The target is a fibronectin type-III domain-containing protein from Gnathostomata.

Target sequence: MSAGEAGCSLCPEHSYTEEAGSMQCHCKDDYYRLPLDPPSVPCTKPPTAPQTLGYSTRQSAVVLDWKPPEDSGGRTDITYNALCSRCAVTLQACGPCDSRIEFVPQQLGLVDTAVTVVNLLPYVNYTFRVEAVNGVSDLSPAPRMYVEITVAMSQGGWQPVVRTAVIWCAMLSLCNTIRITKDKNRIQRSAGLNKTVLVSALN

Starting nanobody, numbered sequentially along the chain: EVQLVESGGGQVETGGSLRLSCQASGSISSFMRMAWFRQRPGKEREFVATIRIRNNAITYGSSVKGRFTISRDNAKSTVYLQMNSLKPEDTAVYYCYARGYFSESWGQGTQVTVSS

A model of the two together, with the target as the first chain:
């Protein structure tokens, strides 16, 4: 809606007129309108970060999942971008992930709240970020809001150095949910685990 | 870290033209998108134009569409903003912006002043 000198209507939420009698409603700071947005609807803003980013692992793949942002910014056209990097701790530098890595169904413009990342290298720590965007996100100068998580890839291979603590766990998250029972001193340790989850973790 | 340096600002009469340049210290082919924003006196920074690097998808702000053109030159690692039919309300500091996967970079800005 717009305001004017005669018969004016209130501007839609998050908008205002600069001058009395103006037929043009301008969005308030941090709010935006696309050309195709109906003039009668409120101005909108970019969404907040996605919530509750988690992961589960398979051999050389990771399934990332999250919840929608707490604030959609007043739009229903939310999509997500999944971003991957590796950061060298000793160099305090981050770089792109290997070009062979693939996101399924896609890396950018995801409509669902999950994505599978495949072709990950063993024994590499990957940092994944997920950001939510909507139709007005590119119009905002504000930094994008995201959630991130670092995932350590393990292939479950025999490692003499790590046999005492992690030999049976494919991923740290699986180890946190499995009770490791005392067993003989072998790699097949924890054969007395109380669930079949350990067998899955070995893969 | 990528550095962005704007140039080409200055004073021009209403109806005139200016071309802004933004040179990146590294290859721009590694970015997801580059953009121009501006900050008019007493106002918040506002969107002017953006170009997505991989597919050249371009979007303009409604107040500049038809008058401004964003373009790029990968060999020079430079993005341009051609500003035609300038109006006094285009007076602002113009900022170059680049968005990578894990980084965002802003230039220091270049002043454009359009006189009556």
């Amino acid at each position: 809606m717009s305001a004017g000198e005669a018969g004016c209507s209130l501007c839609p939420e998050h908008s205002y007129t600069e001058e009395a009698g103006s037929m043009q409603c301008h969005c308030k700071d941090d709010y935006y309108r696309l050309p195709l947005d109906p003039p009668s609807v409120p101005c909108t803003k970019p969404p907040t970060a996605p919530q509750t980013l988690g992961y589960s692992t398979r051999q050389s793949a990771v399934v990332l999942d999250w919840k929608p942002p707490e604030d959609s910014g007043g739009r229903t056209d939310i999509t997500y971008n999944a971003l991957c990097s590796r950061c060298a701790v000793t160099l305090q530098a981050c770089g792109p992930c290997d070009s062979r890595i693939e996101f399924v169904p896609q890396q950018l413009g995801l409509v669902d709240t999950a994505v599978t990342v495949v072709n990950l290298l063993p024994y590499v720590n990957y940092t994944f970020r997920v950001e939510a965007v909507n139709g007005v996100s590119d119009l905002s100068p504000a930094p994008r809001m995201y959630v991130e998580i670092t995932v350590a890839m393990s292939q479950g291979g025999w490692q003499p150095v790590v046999r005492t603590a992690v030999i049976w766990c494919a991923m740290l998250s699986l180890c946190n949910t499995i009770r490791i029972t005392k067993d003989k001193n072998r790699i097949q340790r924890s054969a007395g685990l109380n669930k079949t989850v350990l067998v899955s973790a070995l893969n | 870290e990528v550095q962005l340096v704007e140039s080409g600002g200055g004073q021009v009469e209403t109806g005139g033209s200016l071309r802004l340049s933004c040179q990146a210290s590294g290859s721009i082919s590694s970015f997801m998108r580059m953009a121009w924003f501006r900050q008019r006196p007493g106002k918040e920074r506002e969107f002017v134009a953006t170009i997505r690097i991989r597919n050249n998808a371009i979007t303009y702000g409604s107040s500049v569409k038809g008058r401004f053109t964003i373009s790029r030159d990968n060999a020079k690692s430079t993005v341009y903003l051609q500003m035609n039919s300038l109006k006094p309300e285009d007076t602002a500091v113009y900022y170059c912006y680049a968005r990578g996967y894990f980084s965002e970079s802003w230039g220091q800005g270049t002043q454009v002043t359009v006189s009556s």

Every structure and binding outcome here is a computer prediction, and none has been measured.

Problem: The first round makes two swaps in the binder's CDR3, R99K and Y101S. Arg99 forms a salt bridge with target Glu131 and lies against the like-charged target Arg144, while Tyr101 grazes target Leu83 and Gln107. Should we expect a gain-of-binding variant?

Solution: No, it is predicted to lose much of its binding, and no reliable pose emerges. Lysine keeps the charge with a shorter reach, and serine removes an aromatic ring. Either could matter. The starting design remains the parent, the best so far, on which the next swaps are made.

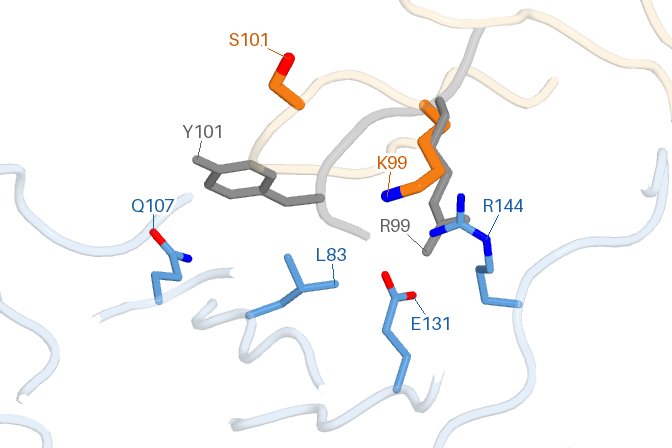
R99K and Y101S, with old side chains in gray, new ones in orange, and target Leu83, Gln107, Glu131 and Arg144 in blue. Each close-up shows one of several predicted models, with close polar atoms joined by dashes; some don't hold up in repeat predictions, and the text doesn't count them.

Problem: Ala57 in CDR2 has no lasting target contact, and Tyr101 only brushes target Leu83 and Gln107. Give me a call on A57S with Y101F: keep, cut, or indifferent?

Solution: Indifferent; predicted binding is flat, so the parent stays. Ser57 makes no lasting contact either, and Phe101 rests on target Leu83. The tyrosine's hydroxyl seems dispensable when the ring remains.

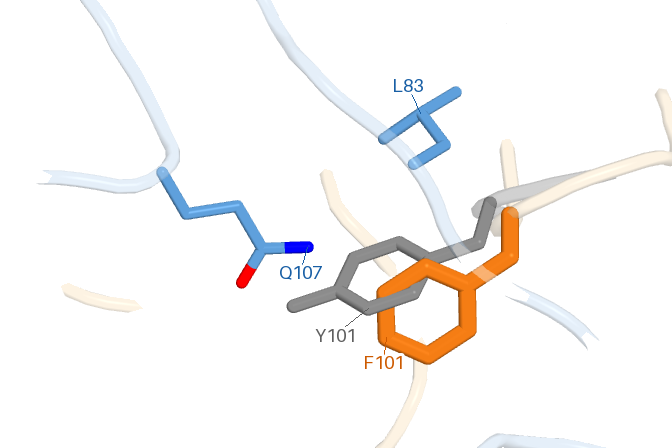
Y101F beside target Leu83 and Gln107.

Problem: Next to the lightly engaged Tyr101, binder Phe102 sits on target strand residues Leu83, Cys84, Ser85 and Arg129. True or false: Y101R with F102W changes predicted binding very little.

Solution: False; predicted binding deteriorates sharply, with no credible pose, and the pair is dropped. A positive charge at 101 or a larger ring at 102 could be responsible, and this round cannot separate them.

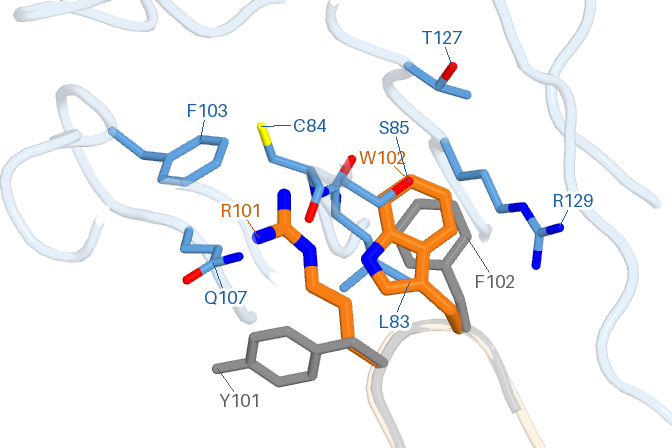
Y101R and F102W laid onto the parent's pose, near target Leu83, Cys84, Ser85, Gln107 and Arg129.

Problem: Arg33 in CDR1 lies against target Asp138 and forms a salt bridge with it, close to target Arg144. Binder Arg99 bridges to target Glu131. Which direction does predicted affinity move with R33V and R99Y?

Solution: Steeply downward, and the parent stands. The model cannot place this variant with confidence. Both swaps remove a positive partner for a target carboxylate, which probably outweighs any relief from repulsion by Arg144.

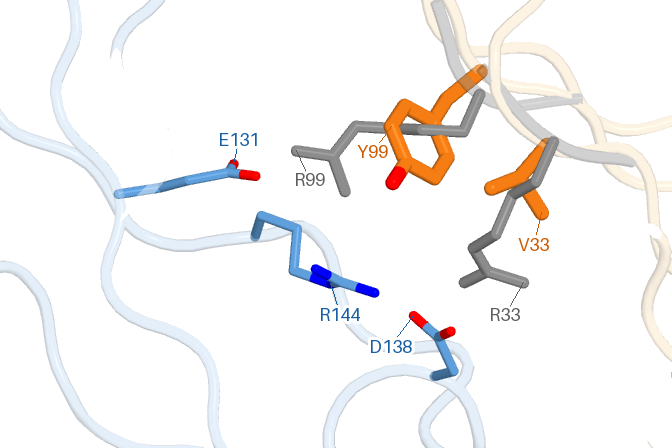
R33V and R99Y laid onto the parent's pose, with target Glu131, Asp138 and Arg144.

Problem: Consider F102Y with E104M, both in CDR3. Phe102 covers the target patch around Leu83 and Arg129, and Glu104 hydrogen-bonds to the backbone of target Arg144. Does the pair raise, lower, or preserve modelled binding?

Solution: It lowers it greatly, leaving no dependable pose, and is discarded. Methionine cannot replace the carboxylate's hydrogen bond, and tyrosine adds a hydroxyl to a packed ring. Either might be costly.

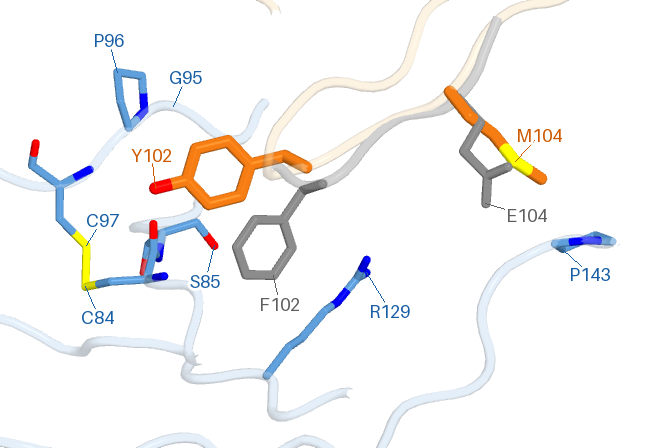
F102Y and E104M laid onto the parent's pose, near target Cys84, Ser85, Arg129 and Pro143.

Problem: Arg54 in CDR2 has no stable target contact, while Phe102 lies on target Leu83, Cys84, Ser85 and Arg129. Should R54S with F102W be considered a gain-of-binding variant in the model?

Solution: Yes, it gains predicted binding and becomes the parent. Ser54 has no stable contact either. Trp102 keeps the old partners, adds target Thr127 and makes a backbone hydrogen bond to Arg129. The broader ring plausibly covers more of the strands, though the two swaps share the credit here. Since tryptophan can fit, Y101R becomes the likelier culprit in the third round.

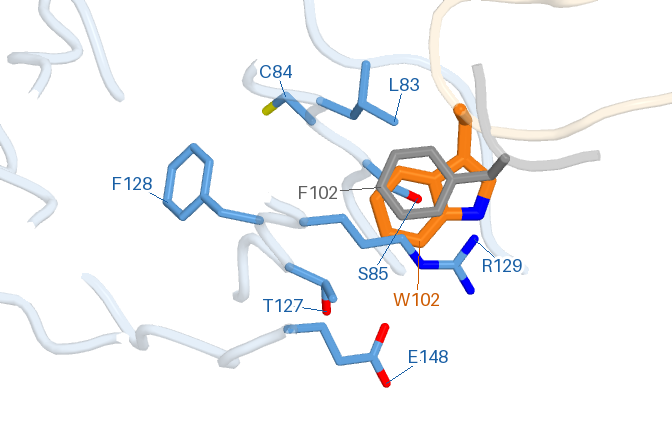
F102W among target Leu83, Cys84, Ser85, Thr127 and Arg129.

Problem: In this parent, binder Glu104 both rests against target Arg144 and hydrogen-bonds to its backbone. What is your call on E104V: keep, cut, or indifferent?

Solution: Cut; predicted binding worsens. Val104 holds no steady contact, and the binder's framework Arg45 loses its packing against target Pro141. A short nonpolar side chain cannot accept the hydrogen bond, and the neighboring interface appears to loosen as a result.

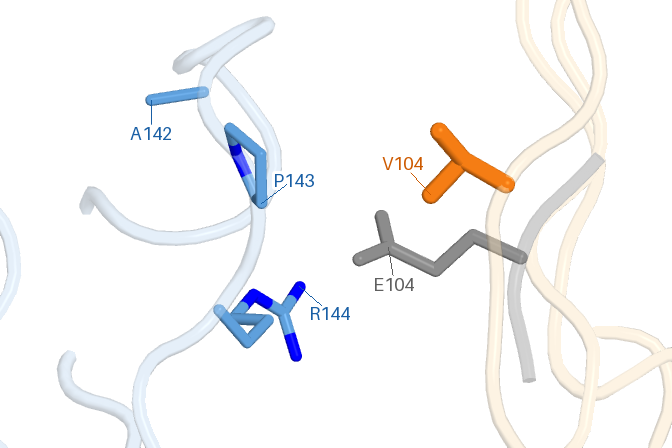
E104V beside target Ala142, Pro143 and Arg144.

Problem: Binder Arg33 pairs with target Asp138, and Tyr101 now packs against target Gln107 and Leu108. True or false: compared with the parent, R33L with Y101E hardly changes predicted binding.

Solution: False; it falls far in the prediction, no convincing pose is found, and the parent is kept. Leucine gives up a salt bridge, while glutamate puts a charge beside a hydrophobic target leucine. Both are plausible penalties.

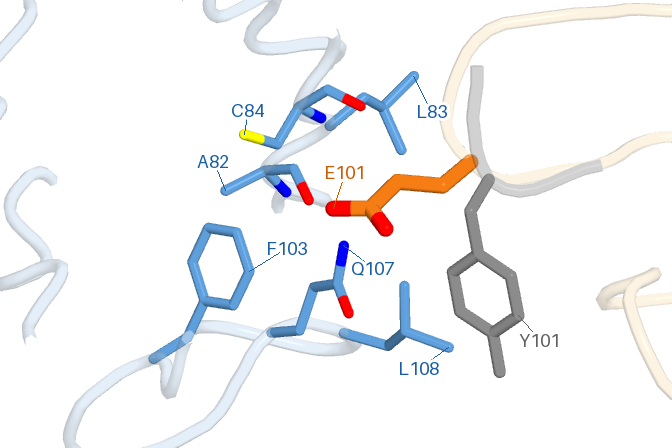
Y101E laid onto the parent's pose, near target Leu83, Gln107 and Leu108.

Problem: Binder Trp102 spans target Leu83, Cys84, Ser85, Thr127 and Arg129, with a backbone hydrogen bond to the last. Which way does computed affinity move with W102F, which leaves Ser54 in place?

Solution: Downward, so Trp102 stays. This round isolates the tryptophan as a contributor. Yet Phe102 touches the same residues and keeps the hydrogen bond, so the contacts alone do not explain the difference. The larger indole may simply cover the patch more fully.

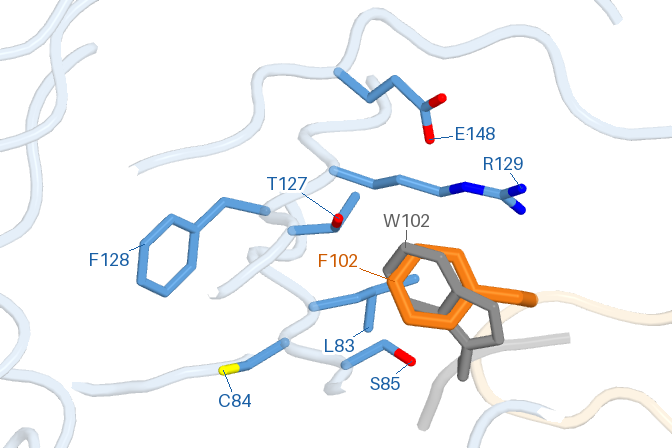
W102F with target Leu83, Cys84, Ser85, Thr127 and Arg129.

Problem: Consider R52S with Y101E. Arg52 in CDR2 makes a second salt bridge to target Asp138, and Tyr101 leans on target Gln107 and Leu108. Is predicted binding raised, lowered, or preserved?

Solution: Lowered by a wide margin, with no trustworthy pose, and neither swap is kept. Glu101 has now appeared in two heavy losses, which casts suspicion on it, but each time a partner of Asp138 is also removed.

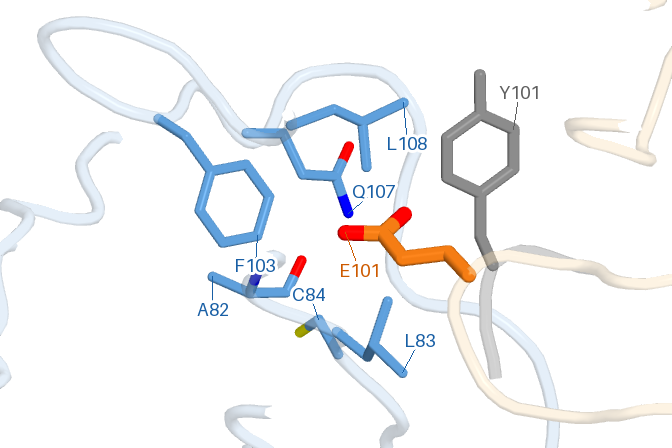
Y101E laid onto the parent's pose, with target Leu83, Cys84, Gln107 and Leu108.

Problem: Binder Arg99 bridges to target Glu131 near Arg144, and Tyr101 contacts target Gln107 and Leu108. Would you expect R99S with Y101L to be a gain-of-binding variant?

Solution: No, the predicted loss is large, the pose is uncertain, and the parent carries on. Serine cannot make the salt bridge, and leucine, although hydrophobic, lacks a flat ring. The blame cannot be divided from this pair.

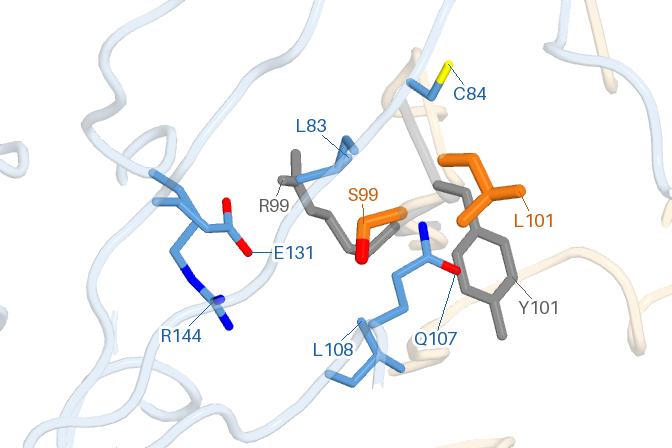
R99S and Y101L near target Leu83, Gln107, Leu108, Glu131 and Arg144.

Problem: Binder Arg33 is attracted to target Asp138 but also lies near the positive target Arg144. Make a call on the charge reversal R33E: keep, cut, or indifferent?

Solution: Cut; modelled binding worsens drastically, and no secure pose remains. Glutamate might in principle suit Arg144, but it replaces a salt bridge with likely repulsion from Asp138. The aspartate appears to dictate which charge is acceptable here.

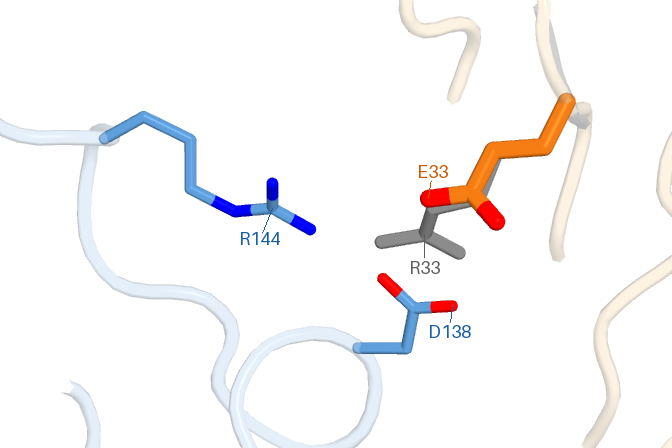
R33E laid onto the parent's pose, with target Asp138 and Arg144.

Problem: Binder Arg33 and Arg99 form salt bridges with target Asp138 and Glu131, respectively. True or false: R33S with R99K leaves predicted binding much as it is.

Solution: False; predicted binding deteriorates and the pair is set aside, though the drop is less severe than with R33E. Ser33 has no lasting contact, while Lys99 keeps the bridge to Glu131. The lost Asp138 contact is the likelier cost. Because lysine can serve at 99, Y101S looks more suspect in the first round, albeit on a different parent.

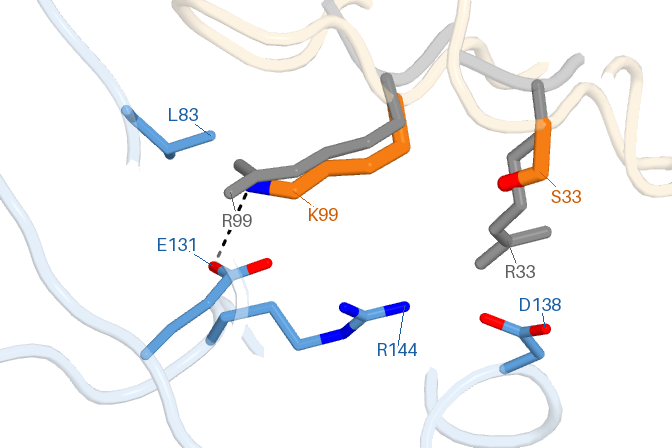
R33S and R99K with target Leu83, Glu131, Asp138 and Arg144.

Problem: Met32 in CDR1 rests on target Leu108, and Tyr101 on both Gln107 and Leu108. In which direction do M32L and Y101F move predicted affinity?

Solution: Nowhere much; it stays put, as does the parent. Leu32 only skims Leu108, and Phe101 packs against Gln107. Both swaps keep hydrophobic character, which may be why the lighter contact with Leu108 is tolerated.

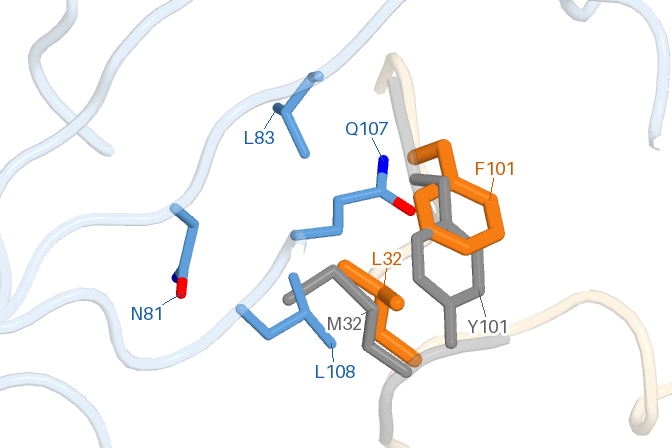
M32L and Y101F beside target Leu83, Gln107 and Leu108.

Problem: Consider R52Y alone. Binder Arg52 forms a salt bridge with target Asp138. Does the swap raise, lower, or preserve computed binding?

Solution: It raises it, and this variant becomes the parent. Tyr52 hydrogen-bonds to Asp138 and also packs against it. With Arg33 already supplying a positive charge, a neutral donor with a broad ring may serve better than a second arginine.

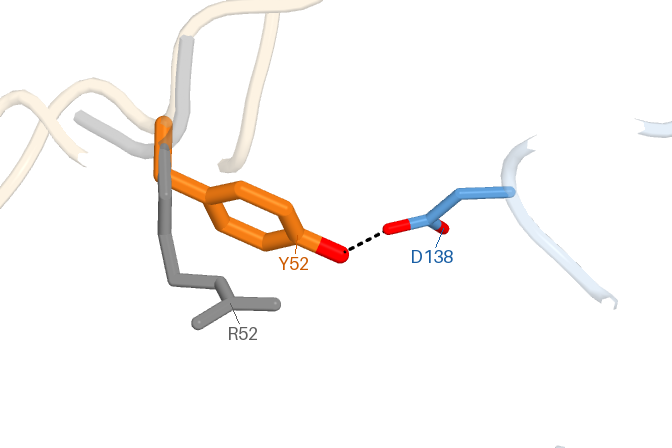
R52Y next to target Asp138.

Problem: Binder Arg99 still pairs with target Glu131, close to the like charge of target Arg144. Should R99L count as a predicted gain-of-binding variant?

Solution: No, it loses heavily in the model, with no reliable pose, and Arg99 stays. Leucine removes the repulsion but leaves Glu131 without its partner. This single swap suggests that the salt bridge matters much more, in line with the pairs containing R99Y and R99S.

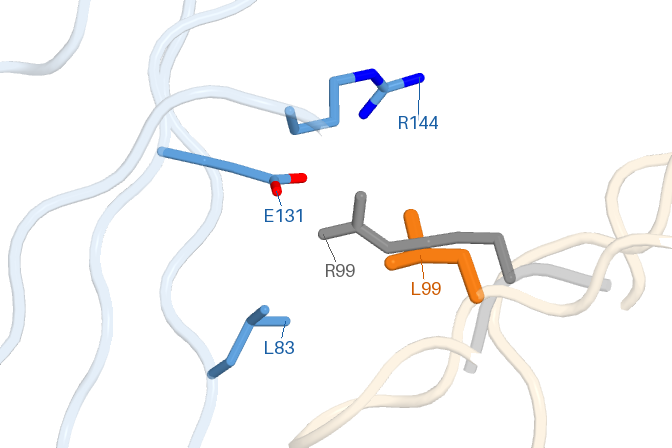
R99L with target Leu83, Glu131 and Arg144.

Problem: Neither Met34 in CDR1 nor Ser103 in CDR3 touches the target consistently. Give me a call on M34L with S103D: keep, cut, or indifferent?

Solution: Keep; predicted binding improves, and both swaps are carried forward. Neither new residue makes a steady contact, although binder Tyr101 gains packing against target Gln107. The effect may be indirect, through loop shape, but the contacts offer little explanation and neither swap can be credited alone.

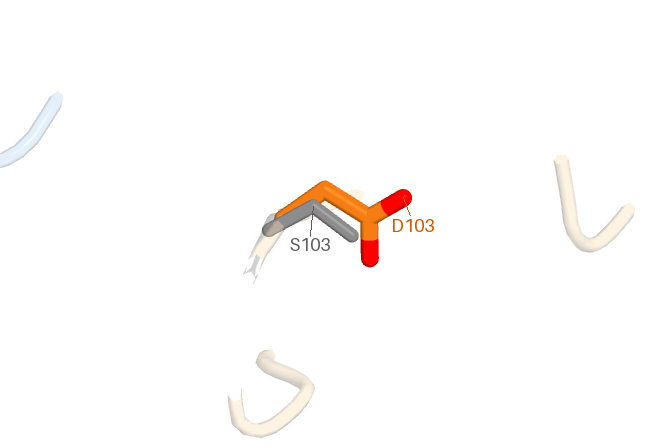
S103D, with no target residue close enough to be drawn.

That last variant is the best overall. It carries M34L, R52Y, R54S, F102W and S103D, and is predicted to bind far better than the start, with a confidently modelled interface.

Final sequence: EVQLVESGGGQVETGGSLRLSCQASGSISSFMRLAWFRQRPGKEREFVATIYISNNAITYGSSVKGRFTISRDNAKSTVYLQMNSLKPEDTAVYYCYARGYWDESWGQGTQVTVSS

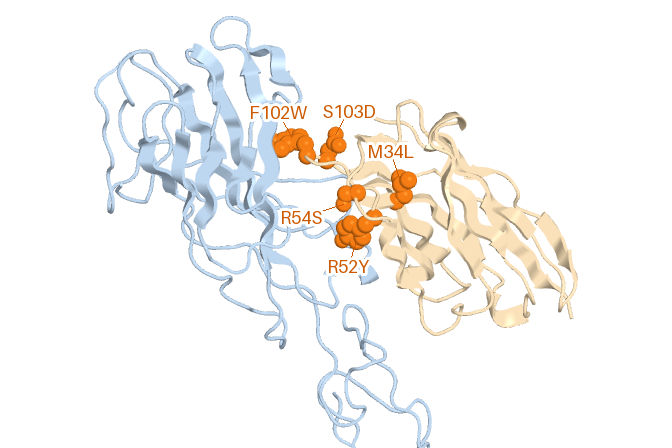
The whole final complex, with the target in pale blue, the binder in pale orange, and side chains that differ from the start as orange spheres.

So what does this target want from a binder? The predictions favor a positive side chain at binder position 99 for target Glu131, and arginine at 33 for target Asp138, supported by a tyrosine at 52 that both packs and hydrogen-bonds. They favor tryptophan over phenylalanine at 102, on the strands carrying target Leu83 and Arg129. At 101, beside target Gln107 and Leu108, they point to an aromatic ring, with or without its hydroxyl. Glutamate is preferred to valine at 104, although its bond to target Arg144 is not evident in the final model.

Binder Met32 meets target Leu108, and framework Phe37, Arg45, Phe47 and Trp106 cover the target stretch from Leu139 to Pro141, though those framework positions go untested. The predictions argue against a negative charge at 33, an uncharged residue at 99 and a smaller ring at 102. They also discourage nonaromatic residues at 101, with the caution that each is tried only alongside another swap.